Side-chain replacements in a minibinder against an Aphanomyces astaci protein

The target, an AraC effector-binding domain-containing protein from Aphanomyces astaci (possibly a single domain of it): MTDPLSHRIEHGPKRFVAGFQARIPVGPSPIILSLWEQLRSTVSLTGKQAYGVYRDFNADVYTYVAAVDVDEDAALPDGWVAVEIPAHDFAVYDHRGPLATIGDHWNAITTSGQVTHDYSVPSLEVYPPDFKEGHALTLWLPIVTSAT

The starting minibinder, 93 residues long: QYFFKNEEGKIIYEILEKQYEPIREEYEKLSKPWYALEFKVMKLLKSNKTTEETKEIIKELKKIMEVIYKPLEIARKRMKEIRKMMEEIEKSQ

Backbone model:
Amino acid sequence: MTDPLSHRIEHGPKRFVAGFQARIPVGPSPIILSLWEQLRSTVSLTGKQAYGVYRDFNADVYTYVAAVDVDEDAALPDGWVAVEIPAHDFAVYDHRGPLATIGDHWNAITTSGQVTHDYSVPSLEVYPPDFKEGHALTLWLPIVTSAT
Amino acid sequence: QYFFKNEEGKIIYEILEKQYEPIREEYEKLSKPWYALEFKVMKLLKSNKTTEETKEIIKELKKIMEVIYKPLEIARKRMKEIRKMMEEIEKSQ
């Protein structure tokens, strides 16, 4: 199997994303798929980059947003929320099919100690425009760098 | 002064740990197939194929996920209850 902890450091640009959010428990939750179904009913996901956004953690719950790129001042469909992702350094991991779940991959990343998670910036799952054909989505963990 | 609070707390904490561990094991055992199914549904939802066949496949996968989720939700709630009790004992030391 591929090394789930193999990563690269990338400087991610500022992004504006928007879609449906919910406050959900850590661990399995059927609400995530419901958010994606809601998003798909209001906008075509075909050929679009999409995002699973993780933010505002506490011990039991966090906010998840199923989202697509939007312009900074775009008018949004009813019920959508906008999230600004600041420009930031991220550890970026490829998530390829052999891993059982995205959740297991996130857990391996966060327990490894390889990098220091910056909780002030959202973590991302990035689904590329051609995901059905692609080998991977990417997991973007915002980091505190001490590079120099 | 007579004092048994630390030993009583230690005994109760150990009992709670013994109750917690099998619940955690069940939770992790069920979480893996649930997440694997979630990943399959996510791939279908993001794909270019938006057919009636795809919608039916998603519906069937979600049914299986709902069956698995019921015991997952129970285990998560129980683990949270046990952790809270263990934390109360730790604070009383």

The site includes a proline-rich stretch of the target from P25 to P30 and a largely nonpolar surface around target L33, W36, I102, Y127 and F131. Target E37, R40 and D60 offer charged partners. The binder meets these with two helices and their connecting loop. All structures here come from computer models, and every effect on binding is predicted from them rather than measured.

Each round alters the current lead, the best design so far. Residues belong to the binder unless marked as the target's.

1. Q: What does E38M, in the first helix, do to the starting design?

A: It is predicted to diminish binding and is dropped. E38 rests against target L33, whereas methionine lies against target I32. M42 also loses target L33, while Y35 and F39 each trade partners. The gain of a flexible nonpolar chain apparently fails to repay the contacts it disturbs.

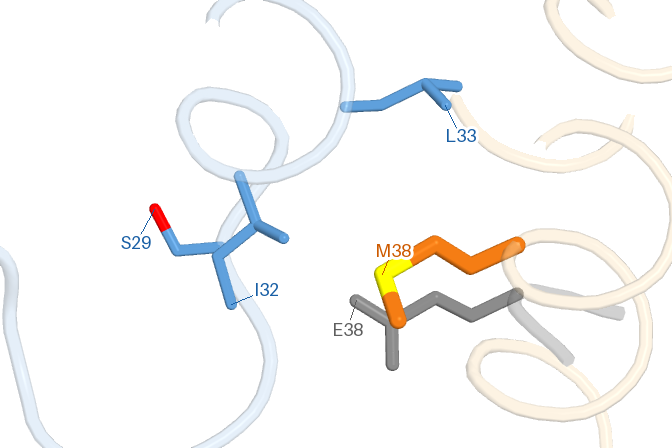
E38M near target S29, I32 and L33, with the old side chain gray, the new one orange and target residues blue. The close-ups each come from a single predicted structure, whose polar contacts are dashed; the description keeps to bonds found in a majority of the models.

2. Q: How does M42Q+N48D, spanning the first helix and the loop, fare?

A: The pair is predicted to diminish binding sharply, and the variant cannot be placed reliably on the target. In the current lead, M42 nestles among target L33, W36 and Y127, and N48 touches target T46. A polar amide may suit methionine's greasy surroundings poorly, but the new negative charge in the loop could also be responsible.

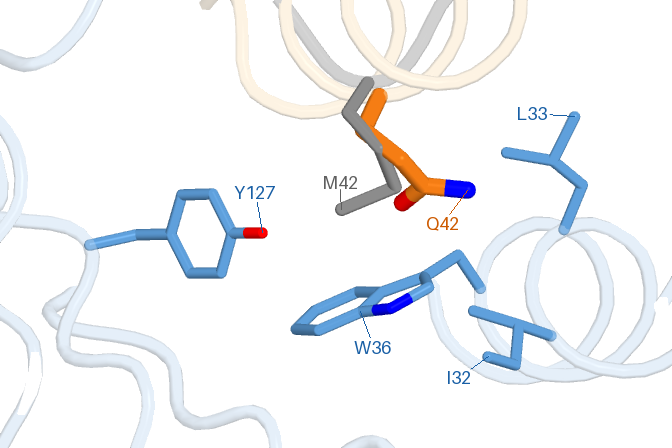
M42Q laid onto the earlier design's pose, beside target I32, L33, W36 and Y127.

3. Q: What follows from V41R in the first helix?

A: Predicted binding is greatly diminished, and no dependable bound arrangement emerges. V41 makes a compact hydrophobic contact with target L33. Arginine is probably too long or too polar for that spot, even with the acidic target E37 nearby.

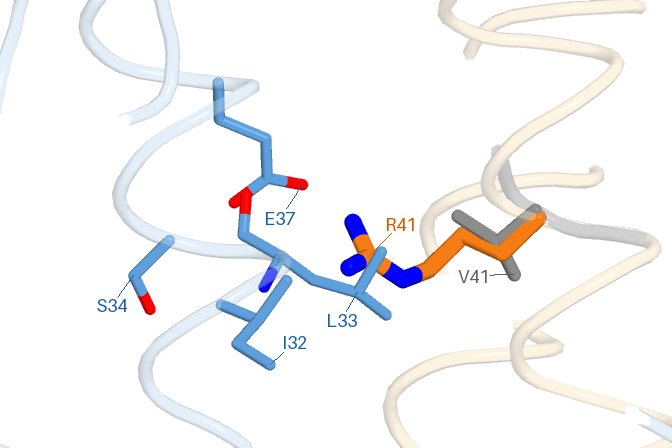
V41R superimposed on the earlier design's pose, with target I32, L33, S34 and E37.

4. Q: And Y27L, earlier in the same helix?

A: This replacement is predicted to diminish binding severely, leaving the binder's placement uncertain. Y27 only grazes target V26, G27 and P28, so its contacts hardly explain a loss this large.

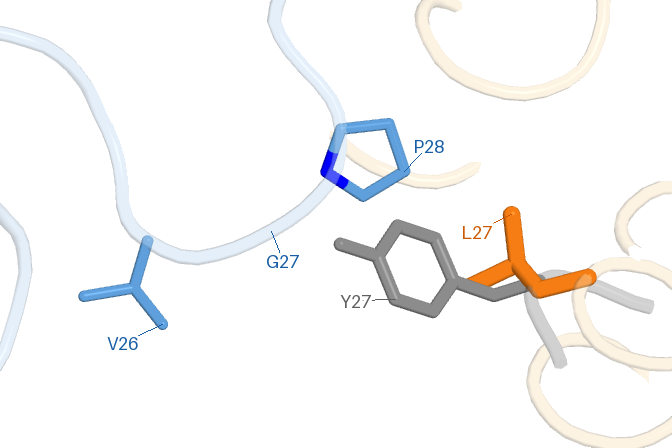
Y27L laid onto the earlier design's pose, next to target V26, G27 and P28.

5. Q: What happens when helix and loop change together in E38I+N48E?

A: The combination is predicted to diminish binding heavily, and yields no trustworthy complex. E38 ordinarily meets target L33, and N48 meets target T46. Branched isoleucine may fit badly, or the loop may tolerate an acid poorly, as round 2 also allows. The two effects cannot be separated.

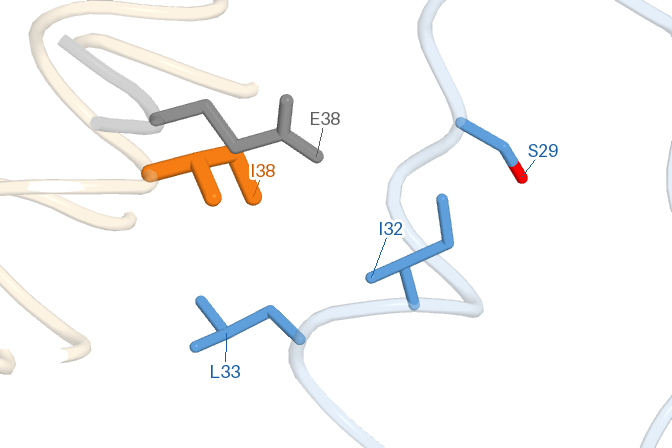
E38I with target S29, I32 and L33.

6. Q: Turning to the second helix, what does L72Q do?

A: It is predicted to diminish binding by a wide margin, with no convincing docked structure. L72 lies against the ring of target P28. Glutamine is similar in size but polar, which suggests that this contact needs a hydrocarbon surface.

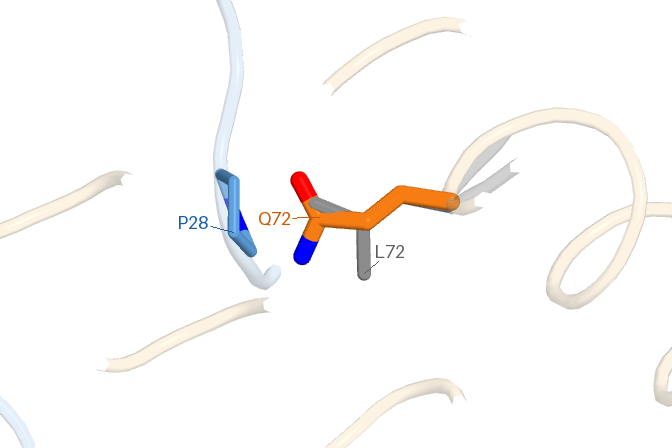
L72Q beside target P28.

7. Q: How does the first helix respond to Y27D?

A: Aspartate is predicted to diminish binding greatly, and the starting design remains the current lead. No reliable pose shows what replaces tyrosine's light touch on target V26, G27 and P28. Since a nonpolar and an acidic replacement both fare badly, tyrosine's ring or hydroxyl may matter, either at the target loop or within the binder's fold.

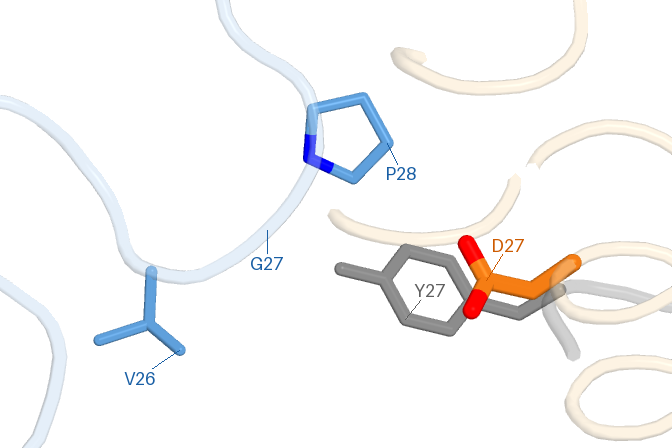
Y27D alongside target V26, G27 and P28.

8. Q: What comes of K46F+L72I, one replacement in each helix?

A: Together they are predicted to boost binding strongly, and both pass into the current lead. K46 hydrogen-bonds to the backbone of target L45 and K48 and lies along target A50, Y127 and F131. Phenylalanine gives up those bonds and settles against target W36, L45 and Y127, while I72 keeps leucine's contact with target P28. Elsewhere, F39 trades target H95 for L99, and Y35 leaves target T101.

An aromatic ring plausibly suits this pocket because it buries nonpolar surface without stripping water from a charge. Still, neither replacement is tried alone, so the credit belongs to the pair.

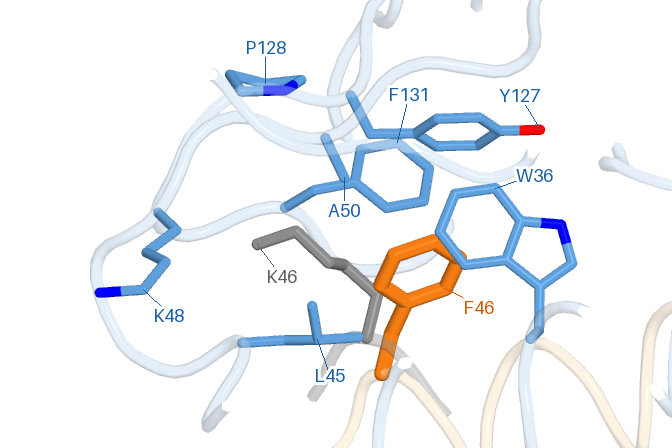
K46F among target W36, L45, A50, Y127 and F131.

9. Q: What is the effect of E28L in the first helix?

A: Predicted binding stays about the same, so E28 is retained. Neither side chain has a lasting contact with the target, which probably explains the indifference. A backbone hydrogen bond between L44 and target R40 disappears at no evident cost.

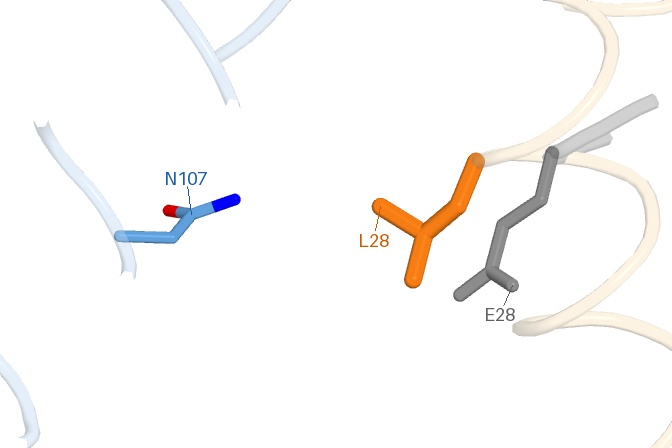
E28L with target N107.

10. Q: What about N48T in the loop?

A: It is predicted to leave binding essentially unchanged and is not adopted. Threonine, also small, polar and neutral, touches target T46 as asparagine does. L45 gains contact with target R40 and F46 with target A50, while the L44 backbone bond to target R40 is lost. These shifts seem to balance.

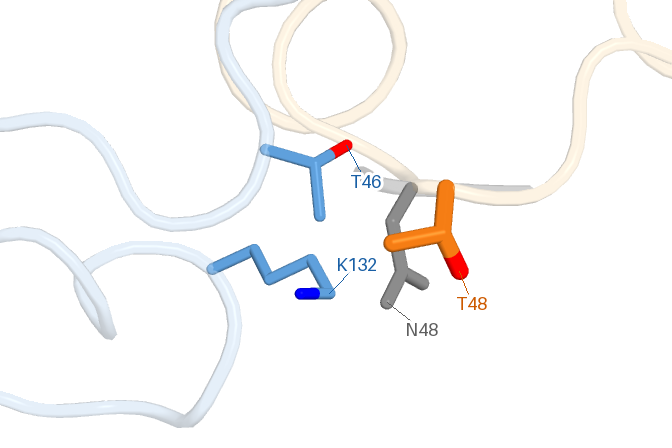
N48T near target T46 and K132.

11. Q: Where does E38F, in the first helix, take the design?

A: This replacement is predicted to boost binding, and it joins K46F+L72I in the current lead. Where glutamate meets only target L33, phenylalanine spans target I32 and L33. Y35 now reaches target I102, and F39 reaches target Y127 and L137. In exchange, W34 leaves target P30, M42 leaves target L33, and L44 loses its backbone bond to target R40.

Given methionine's loss in round 1, albeit in an earlier design, hydrophobicity alone seems insufficient. The broad, rigid ring probably fits this surface better.

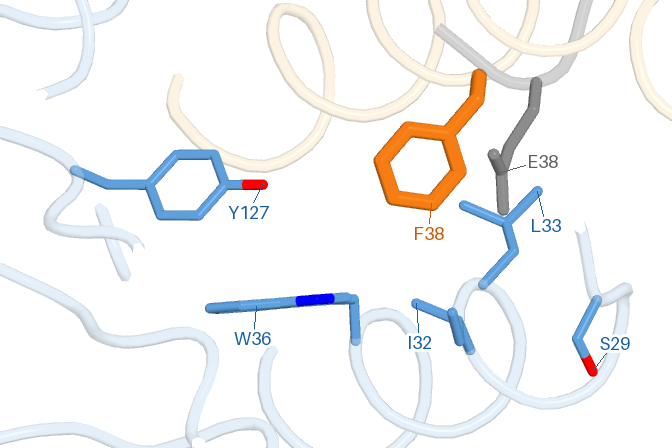
E38F with target I32, L33, W36 and Y127.

12. Q: What results from Y35L+F38A, about a helical turn apart?

A: Predicted binding is much diminished, so both rings stay. L35 keeps target P28 and A100 but misses I102, and A38 keeps target L33 but misses I32. F39 loses target Y127 and L137, and the salt bridge from K32 to target D104 breaks. Gains elsewhere, including a Y69 hydrogen bond to the target P28 backbone, do not compensate. The smaller side chains likely leave the interface underfilled, though their separate shares are unknown.

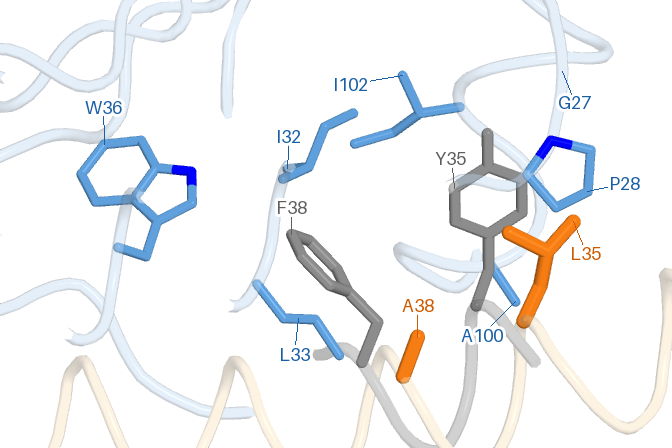
Y35L+F38A with target P28, I32, L33, A100 and I102.

13. Q: How do the adjacent replacements V41I+M42I turn out?

A: Binding is predicted to hold roughly level, and the current lead stands. I41 meets target L33 just as valine does. I42 preserves methionine's contacts with target W36 and Y127 and adds target F131. F38 gains target W36, and a backbone bond from F46 to target T46 appears as one from K49 to target R40 vanishes. In light of rounds 2 and 3, these positions seem to accept some reshaping if they stay nonpolar.

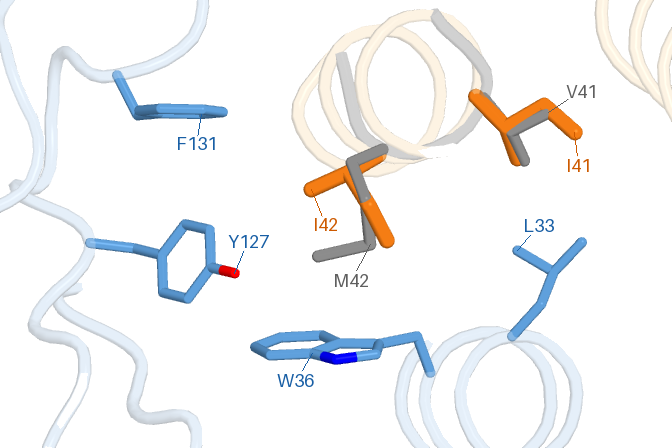
V41I+M42I beside target L33, W36, Y127 and F131.

14. Q: Suppose the loop carries N48G. What then?

A: No appreciable change in binding is predicted, and N48 stays. Asparagine only brushes target T46 in the current lead. Glycine forms a backbone hydrogen bond to that residue, but S47 loses its own, so the interaction appears simply to move along the loop.

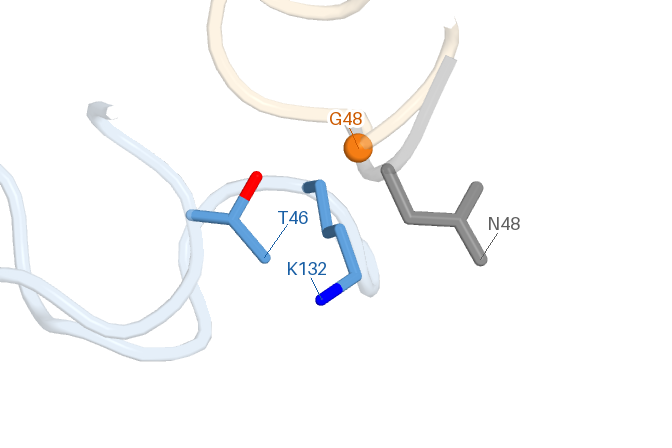
N48G near target T46 and K132.

15. Q: What does K43D+R76I, involving both helices, bring?

A: It is predicted to diminish binding steeply and is set aside. K43 lies against target F131, whereas aspartate hydrogen-bonds to the backbone of target E133. R76 touches target P25 and hydrogen-bonds to the backbone of target V26 and P28; isoleucine's side chain cannot make such bonds and merely skims target P28.

Despite some gains elsewhere, K32, Y35 and F39 lose target D104, I102 and Y127, respectively. Losing arginine's grip on the backbone is a plausible cause, but the charge reversal at position 43 may matter too.

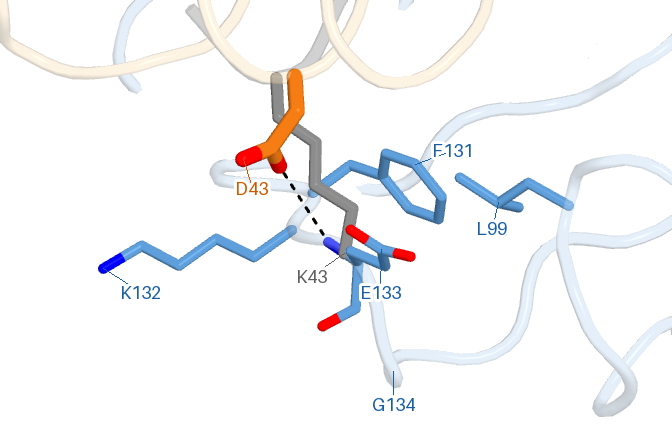
K43D with target F131, K132, E133 and G134.

16. Q: How does R24N+E28L, in the first helix, compare with the current lead?

A: The two designs are predicted to bind about equally, so neither replacement is kept. Position 24 has no persistent target partner either way, and L28 makes only glancing contact with target D104. Both positions appear peripheral, consistent with round 9.

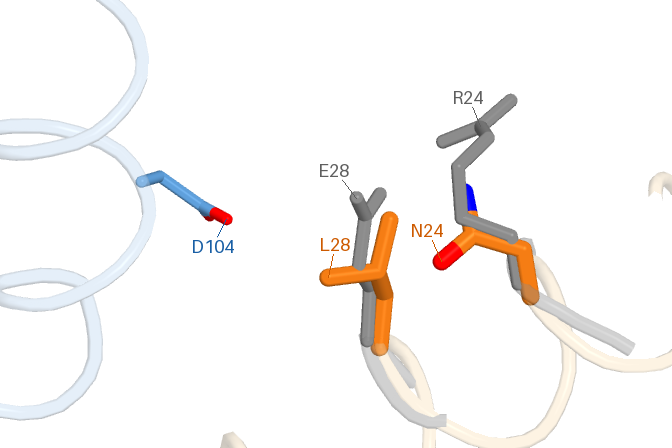
R24N+E28L with target D104.

17. Q: What happens with S31A+F38R, both in the first helix?

A: The pair is predicted to diminish binding and is not carried forward. Alanine loosens serine's contact with target P28. Arginine keeps target L33 and hydrogen-bonds to target Y127, but gives up target I32, while F39 loses target L137. The new bond may not repay the lost ring packing, although S31A could contribute.

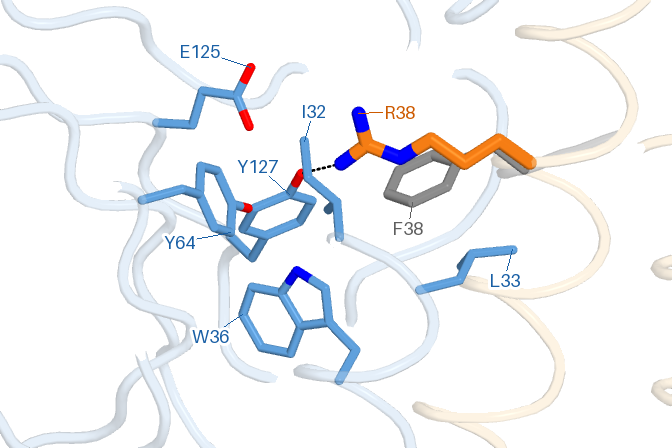
F38R among target I32, L33, W36 and Y127.

The best design overall carries E38F+K46F+L72I, a combination predicted to boost binding greatly over the start: QYFFKNEEGKIIYEILEKQYEPIREEYEKLSKPWYALFFKVMKLLFSNKTTEETKEIIKELKKIMEVIYKPIEIARKRMKEIRKMMEEIEKSQ

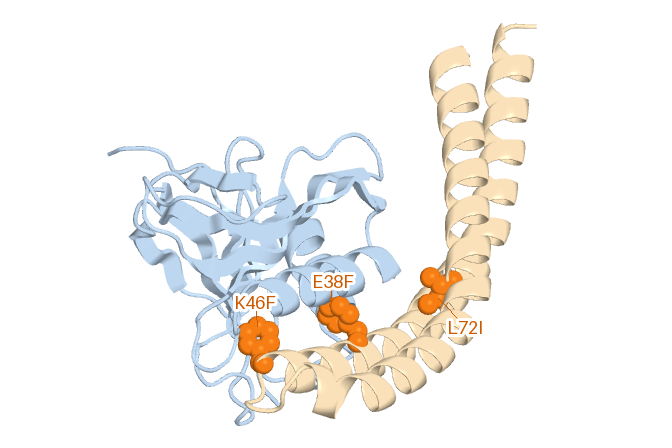
The final complex, with the target pale blue, the binder pale orange and side chains that differ from the start as orange spheres.

What, then, does this target want from a binder? The predictions favor an aromatic, nonpolar face on the first helix. F38 covers target I32 and L33, and is the only replacement to improve the design on its own. F46, introduced with I72, sits among target W36, L45, A50, Y127 and F131. Y35 and F39 extend this face over target I102, while positions 41 and 42 suit medium-sized nonpolar side chains.

Along the target's proline-rich stretch, the models favor leucine or isoleucine at 72 against target P28, with Y27 and R76 hydrogen-bonding to the target backbone. Salt bridges join K32 to target D104, K62 to target E37, and K80 and R83 to target D60, though no round tests them directly. Positions 24 and 28 look tolerant, as does 48 for small neutral residues.

The predictions argue against arginine at 41, glutamine at 72, methionine at 38, and leucine or aspartate at 27. Less certainly, because the evidence comes from paired replacements, they discourage giving up the rings at 35 and 38, a polar residue at 42, an acid at 48, and removing K43 and R76.